User: How does this starting antibody Fv sit on its target, a plasmid stabilization protein from Verrucomicrobiota?

Target: MKIEWSTQARRDLKAIHDFIGRDSEHYAKLQVERLISRVESAARMPSRGHRVHELMECDLREVHEGGYRIIYHHDAERFQVVTIIHMKQRFTRRRLR

Starting design: VH: QVQLQESGPGLVKPSETLSLTCTVSGFSISSAVIHWVRQAPGKGLEWLGVIQGSGKTKYNTPFTSRLTISVDTSKNQFSLKLSSVTAADTAVYYCARLRYLVLLHWGQGTLVTVSS VL: EIVLTQSPDFQSVTPKEKVTITCRASQSVDEDLHWYQQKPDQSPKLLIKHASTLLSGIPSRFSGSGSGTDFTLTINSLEAEDAATYYCQQGEELPYTFGQGTKLEIK

The predicted pose of the binder on its target:
Amino acid sequence: MKIEWSTQARRDLKAIHDFIGRDSEHYAKLQVERLISRVESAARMPSRGHRVHELMECDLREVHEGGYRIIYHHDAERFQVVTIIHMKQRFTRRRLR
Amino acid sequence: QVQLQESGPGLVKPSETLSLTCTVSGFSISSAVIHWVRQAPGKGLEWLGVIQGSGKTKYNTPFTSRLTISVDTSKNQFSLKLSSVTAADTAVYYCARLRYLVLLHWGQGTLVTVSS
Amino acid sequence: EIVLTQSPDFQSVTPKEKVTITCRASQSVDEDLHWYQQKPDQSPKLLIKHASTLLSGIPSRFSGSGSGTDFTLTINSLEAEDAATYYCQQGEELPYTFGQGTKLEIK
Repeated sequence: MKIEWSTQARRDLKAIHDFIGRDSEHYAKLQVERLISRVESAARMPSRGHRVHELMECDLREVHEGGYRIIYHHDAERFQVVTIIHMKQRFTRRRLR
Repeated sequence: QVQLQESGPGLVKPSETLSLTCTVSGFSISSAVIHWVRQAPGKGLEWLGVIQGSGKTKYNTPFTSRLTISVDTSKNQFSLKLSSVTAADTAVYYCARLRYLVLLHWGQGTLVTVSS
Repeated sequence: EIVLTQSPDFQSVTPKEKVTITCRASQSVDEDLHWYQQKPDQSPKLLIKHASTLLSGIPSRFSGSGSGTDFTLTINSLEAEDAATYYCQQGEELPYTFGQGTKLEIK
């Protein structure tokens, strides 16, 4: 399964790192590593992720790590991370680009 | 190779139930998201509803009392039933697969005429 | 629900000319606006997704622009095969809705 990261997902990962890193570089690195590891584990069994309930009409699934939602598409060959949002953030379609 | 093909009765009497199937191939039905859209002759497109491969659905509000969309994974089929039909339900009916947030793959459509 | 209004409803056009079709949404749809071409007795064909992204295999004479409420489909040098009806569709919220269509004919 090939793992791909959208431009938005890469920006989200950096934003998460920078936000946490204002208080602790150590915990910023740990959270990023946990998010990446969760993506790798999700890609091994991509059909086990939950459907994104806000957008049941779309082909999105999610897994969770450390208070974050990792939003993705998948098919037989690819696992695409679309965005990563905090569970307290309001999810909008703008992030799906 | 992704394919969707609608089939149905062609002609349905008023007050009866219109029943259609969408037979699919080239993708996993369990992870699929299928939308139904219709087009009255010479008219625009009207969204009817959506179904996930799990069977979860949402319907356009005017149709909630008459419309049932379902899936049979063993047959690679999605189905649509519309009860209590009138002439206003005469249309070409399409199933379309959503991928990457867009209605990417469309069937060829099947015409259903509601007439006595 | 979100109403999409296209303009014009109908246009007769000389080959090689530039054609502009507009779609106005009753509320913001951000960039979740898509354009379809439909020829007689055929299913809709997706041309442009997310306002401006051209689908693979669609000629480069087609382009799309806009965000929010105002969107434009442009055909820069019309060809005879472009005679069809064009629809915009919003994917921002359910129910998905379509514009009423713009029919292009060749003069």

Advisor: The heavy chain (HC) covers target residues Arg51 and Met56 through Leu60, with CDR-H3 reaching His73 and Asp75. Acidic residues of the light chain (LC) meet the target's Arg93 and Arg94. All structures and outcomes here are computed predictions, with no binding measured. Numbering is sequential along each chain, and residues without HC or LC belong to the target.

User: What does HC Arg99Tyr do?

Advisor: It is expected to enhance affinity greatly and becomes the running best. This CDR-H3 position trades salt bridges with Asp59 and Asp75 for packing against His73 and Asp75 and hydrogen bonds to Asp75 and Arg78. HC Tyr100 gives up those same hydrogen bonds and settles against Gln80 and Val82. A ring with a polar tip seems to suit this patch better than a positive charge.

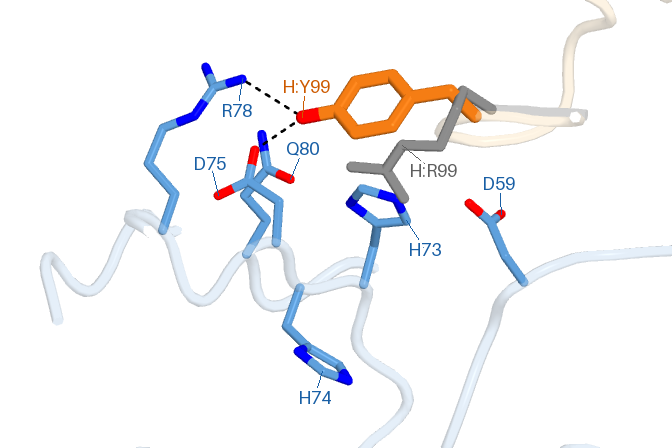
HC Arg99Tyr, with the old side chain gray, the new one orange, and target residues including Asp59, His73, Asp75 and Arg78 blue. Dashes in these pictures mark polar contacts in a single prediction; only those that persist from model to model count as bonds in the text.

User: What about LC Asp32Gln + LC Tyr96Lys?

Advisor: The calculation strongly disfavors the pair. LC Gln32 still touches Arg93 but cannot keep the salt bridge. LC Lys96 pairs with Glu57, yet brings positive charge near Arg93, so both changes may make that arginine less welcome.

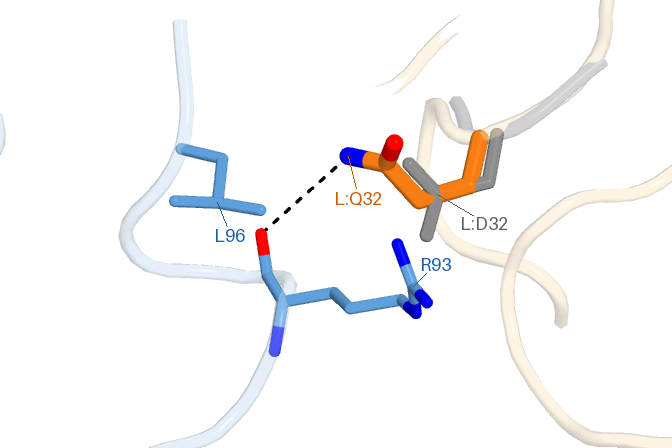
LC Asp32Gln beside target Arg93 and Leu96.

User: And HC Ala32Tyr + HC Tyr100Gln?

Advisor: This design is less likely to bind, by the model. HC position 32 only grazes Arg51 either way. HC Gln100 still meets Asp59 and His73 but loses Gln80 and Val82, suggesting that the missing ring is the cost.

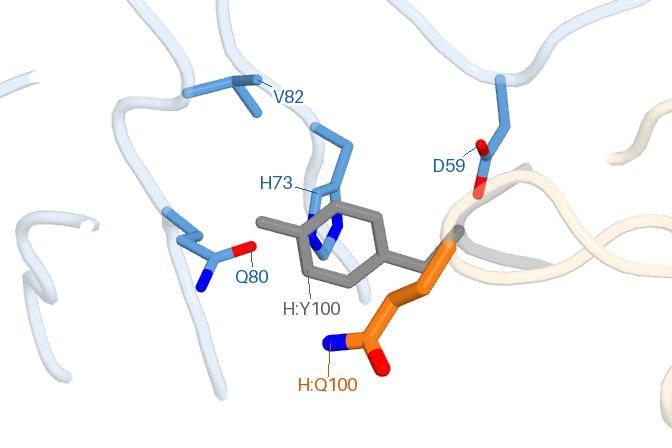
HC Tyr100Gln with target Asp59, His73, Gln80 and Val82.

User: How does HC Lys56Asn + HC Tyr99Arg fare?

Advisor: It is expected to reduce affinity sharply. In CDR-H2, the shorter HC Asn56 hardly reaches Met56. HC Arg99 recovers its salt bridge to Asp59, but the tyrosine's packing disappears and HC Tyr100 leaves Gln80 and Val82, probably undoing the earlier gain.

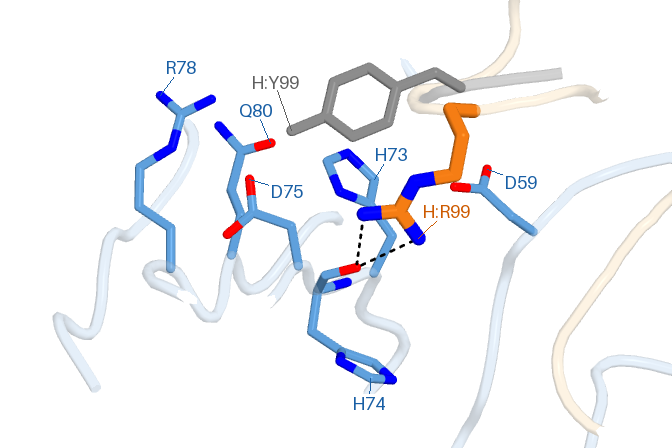
HC Tyr99Arg with target Asp59, His73, His74 and Asp75.

User: What happens with LC Glu92Arg + LC Tyr96Phe?

Advisor: Binding becomes much less likely, by the model. LC Phe96 rests on Glu57 as the tyrosine does, so the charge reversal in CDR-L3 is the likelier cause. It removes a salt bridge to Arg93 and puts positive charge beside Arg94.

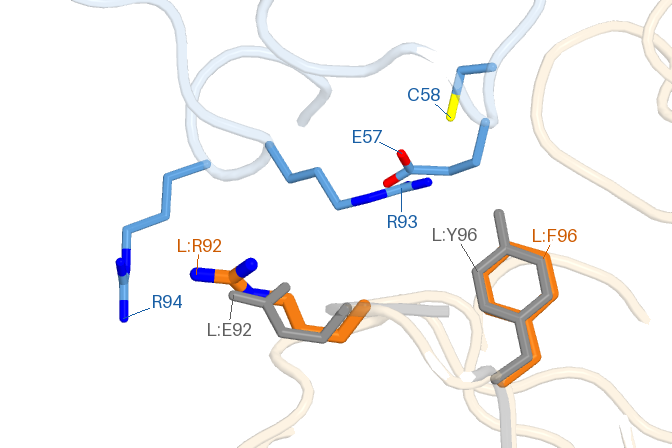
LC Glu92Arg + LC Tyr96Phe near target Glu57, Arg93 and Arg94.

User: And HC Tyr99Ser + LC Leu94Val?

Advisor: The calculation disfavors this design. LC Val94 maintains contact with Glu57, but HC Ser99 appears too short to reach His73 or Asp75. The backbone of HC Tyr100 also loses its hydrogen bonds to Asp59 and His73.

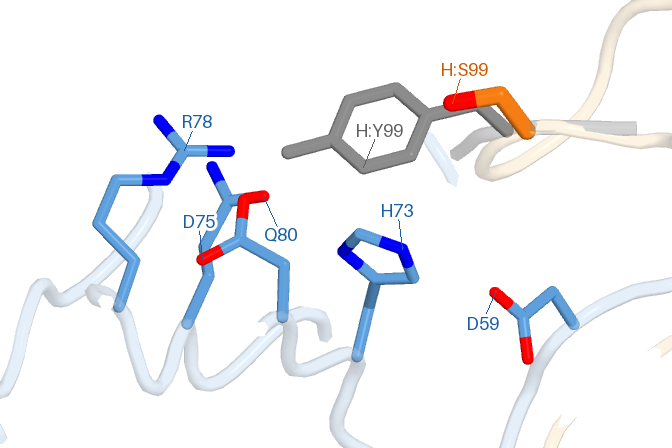
HC Tyr99Ser with target His73, Asp75 and Arg78.

User: What does HC Tyr100Thr do alone?

Advisor: It is expected to reduce affinity greatly. Threonine stays against His73 but loses the backbone hydrogen bond to it and the packing with Gln80 and Val82, while HC Tyr99 lets go of Arg78. A small branched side chain apparently cannot span this surface.

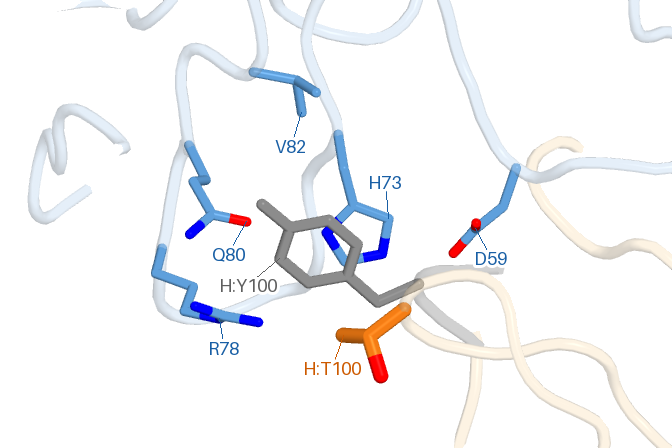
HC Tyr100Thr with target His73, Arg78, Gln80 and Val82.

User: How about HC Ser54Asp + HC Leu98Val?

Advisor: The calculation favors the pair, and both changes join the running best. HC position 54 has no stable target contact before or after. HC Val98 lies against Cys58 and Asp59 as leucine does, while HC Tyr100 leaves Gln80, gains Leu60 and bonds backbone to backbone with Asp59. The smaller residue may let CDR-H3 settle better, though neither change is isolated.

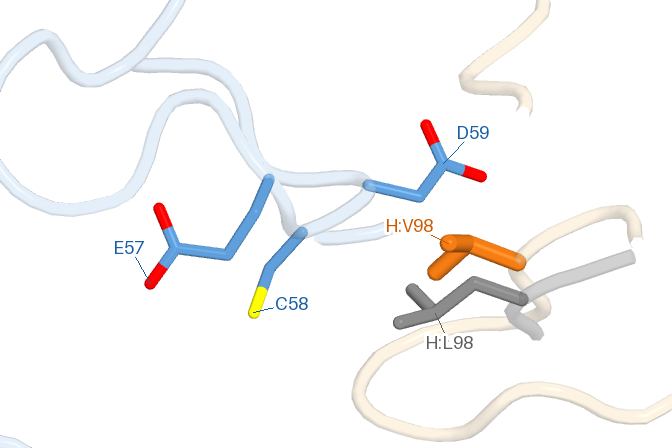
HC Leu98Val beside target Glu57, Cys58 and Asp59.

User: What comes of HC Tyr99Ile + HC Leu101Ser?

Advisor: By the model, this design is far less likely to bind. HC Ile99 loses His73 and Asp75, and HC Ser101 only skims the area where leucine nestles among Cys58, Leu60 and Leu96. Light-chain salt bridges to Arg97 also vanish. Lost nonpolar packing plausibly contributes.

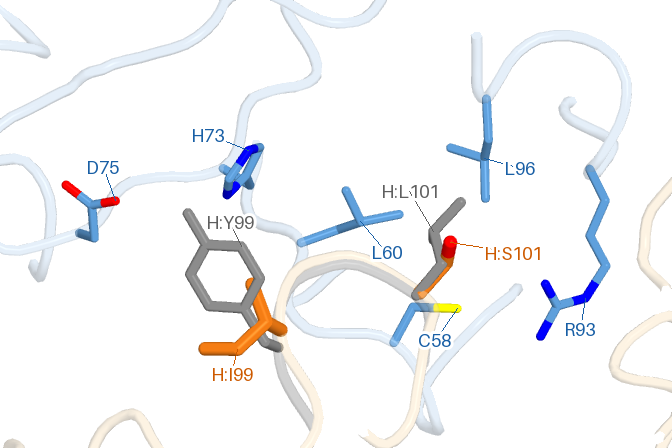
HC Tyr99Ile + HC Leu101Ser with target Cys58, Leu60, His73, Asp75 and Leu96.

User: And HC Lys56Ser + LC Leu94Tyr?

Advisor: This pair is heavily disfavored by the calculation. In the running best, HC Lys56 lies against Met56 and LC Leu94 against Glu57. The model cannot place the variant reliably, so its contacts offer no explanation.

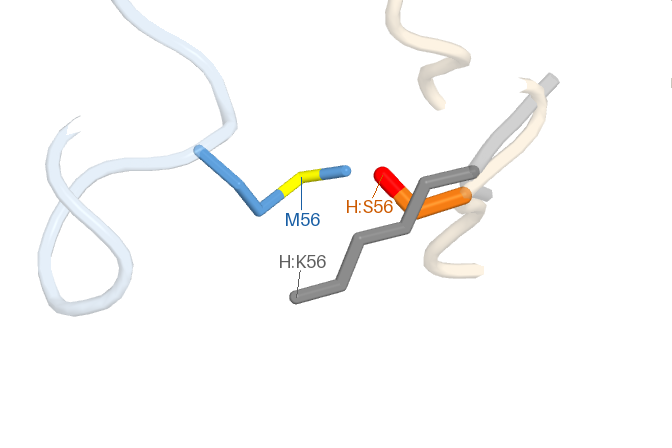
HC Lys56Ser near target Met56, with the variant overlaid on the earlier design's pose.

User: What about HC Tyr99Gln + LC Tyr96His?

Advisor: These changes are expected to reduce affinity. HC Gln99 holds neither His73 nor Asp75, and LC His96 only brushes Glu57, where tyrosine sits snugly. The light chain also loses some contact with Arg97. Polarity alone seems a poor substitute for these tyrosines.

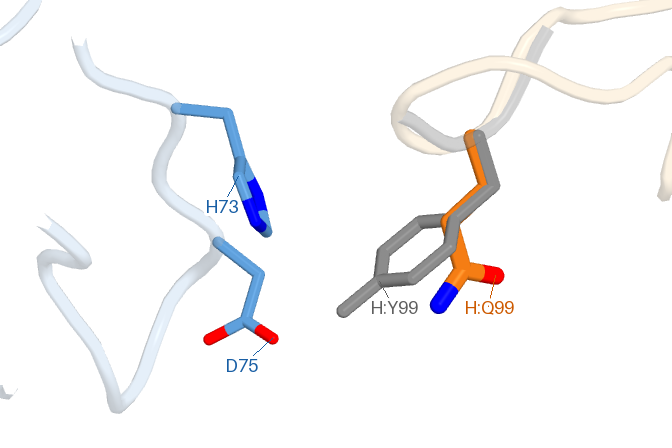
HC Tyr99Gln beside target His73 and Asp75.

User: How does HC Val33Leu + HC Tyr100Phe do?

Advisor: It is less likely to bind, by the model. In CDR-H1, HC Leu33 reaches beyond Glu57 to Arg51, Cys58 and Asp59. HC Phe100 preserves the ring's packing but lacks the hydroxyl that bonds to the Leu96 backbone. Either that loss or crowding by the leucine could be responsible.

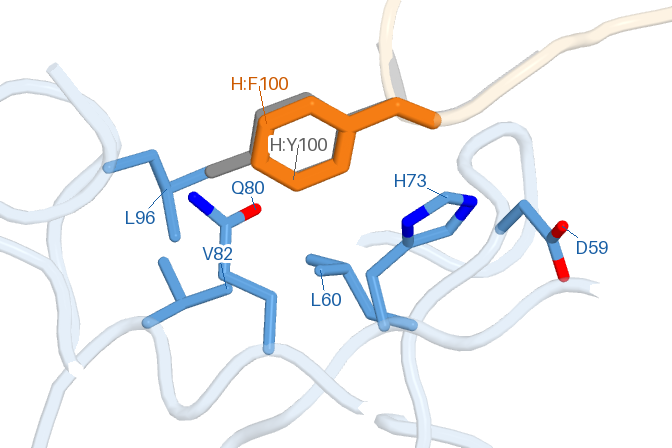
HC Tyr100Phe with target Leu60, His73, Val82 and Leu96.

User: And HC Val50Pro?

Advisor: Predicted affinity is about unchanged, and the running best keeps valine. Proline, also small and nonpolar, covers Met56 and Glu57 similarly. HC Lys56 slips off Met56 at little apparent cost.

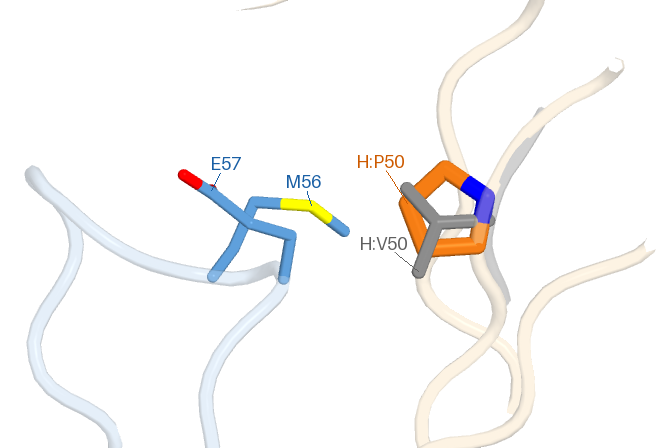
HC Val50Pro beside target Met56 and Glu57.

User: What does HC Ser31Asp + HC Val98Asn do?

Advisor: It is expected to enhance affinity and becomes the running best. HC Asp31 keeps its backbone bond to Arg51, adding a salt bridge to Arg61 and hydrogen bonds to Ser47 and His74. HC Asn98 stays against Cys58 and bonds to the Asp59 backbone, which HC Tyr100 releases. Both new residues find polar partners, so either may supply the gain.

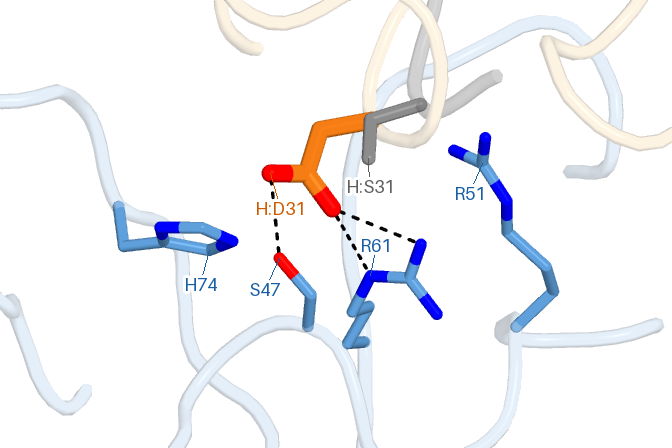
HC Ser31Asp with target Ser47, Arg51, Arg61 and His74.

User: How about HC Gln52Tyr + HC Thr57Ala?

Advisor: The calculation strongly disfavors them. HC Tyr52 still touches Met56 but loses glutamine's hydrogen bond to its backbone and the contact with Arg51. HC Ala57 gives up only a glancing contact with Met56. HC Val50 and HC Lys58 also leave that methionine, suggesting that the bulky ring disturbs the fit of CDR-H2.

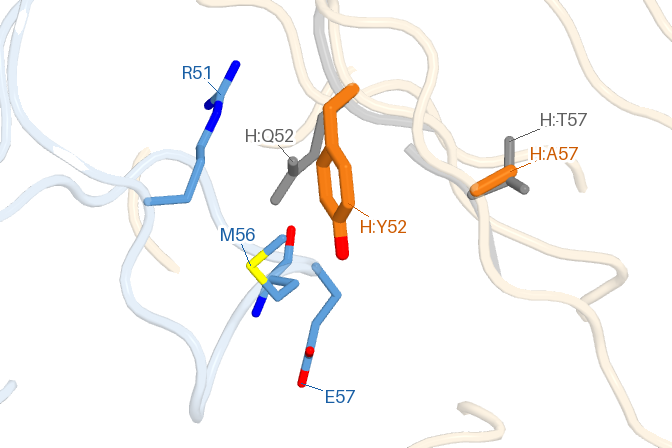
HC Gln52Tyr + HC Thr57Ala near target Arg51, Met56 and Glu57.

User: And HC Asn98Asp?

Advisor: Binding is less likely, by the model. Aspartate retains the Cys58 contact and the bond to the Asp59 backbone, but places a negative charge near that residue's acidic side chain. With the shape so similar, repulsion is the probable cause.

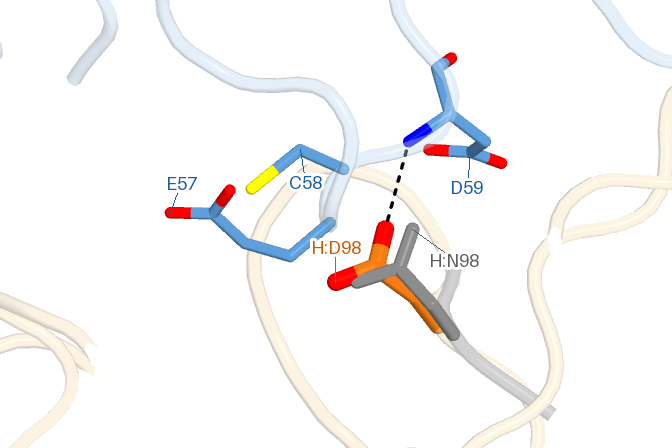
HC Asn98Asp beside target Glu57, Cys58 and Asp59.

User: Which design is best overall?

Advisor: The one carrying HC Ser31Asp + HC Ser54Asp + HC Leu98Asn + HC Arg99Tyr. By the model, it is far more likely to bind than the start, and its interface is confidently predicted.

Final design: VH: QVQLQESGPGLVKPSETLSLTCTVSGFSISDAVIHWVRQAPGKGLEWLGVIQGDGKTKYNTPFTSRLTISVDTSKNQFSLKLSSVTAADTAVYYCARNYYLVLLHWGQGTLVTVSS VL: EIVLTQSPDFQSVTPKEKVTITCRASQSVDEDLHWYQQKPDQSPKLLIKHASTLLSGIPSRFSGSGSGTDFTLTINSLEAEDAATYYCQQGEELPYTFGQGTKLEIK

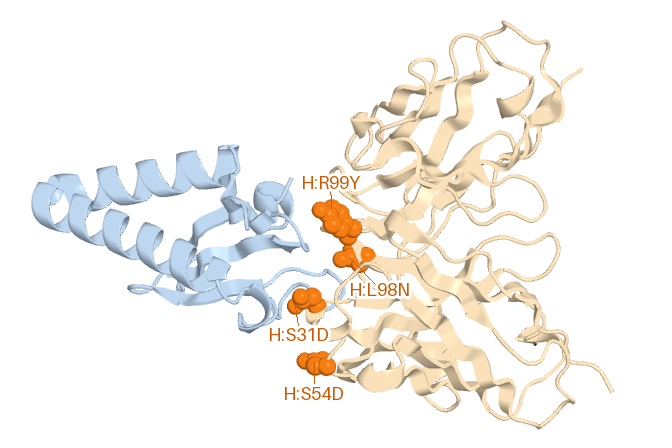
The whole final complex, with the target pale blue, the binder pale orange and side chains that differ from the start as orange spheres.

User: What does this target want from a binder?

Advisor: The predictions favor tyrosines at HC 99 and HC 100, the first against His73 and Asp75, the second spanning Leu60, His73, Val82 and Leu96. Single changes support both, as well as neutral asparagine over aspartate at HC 98.

Paired changes suggest, less certainly, an acid at HC 31 for Arg61, glutamine at HC 52 for the Met56 backbone, leucine at HC 101 for Cys58 and Leu96, and acids at LC 32 and LC 92 for Arg93. The predictions disfavor replacing either CDR-H3 tyrosine, putting negative charge beside Asp59, and bringing positive charge near Arg93 or Arg94.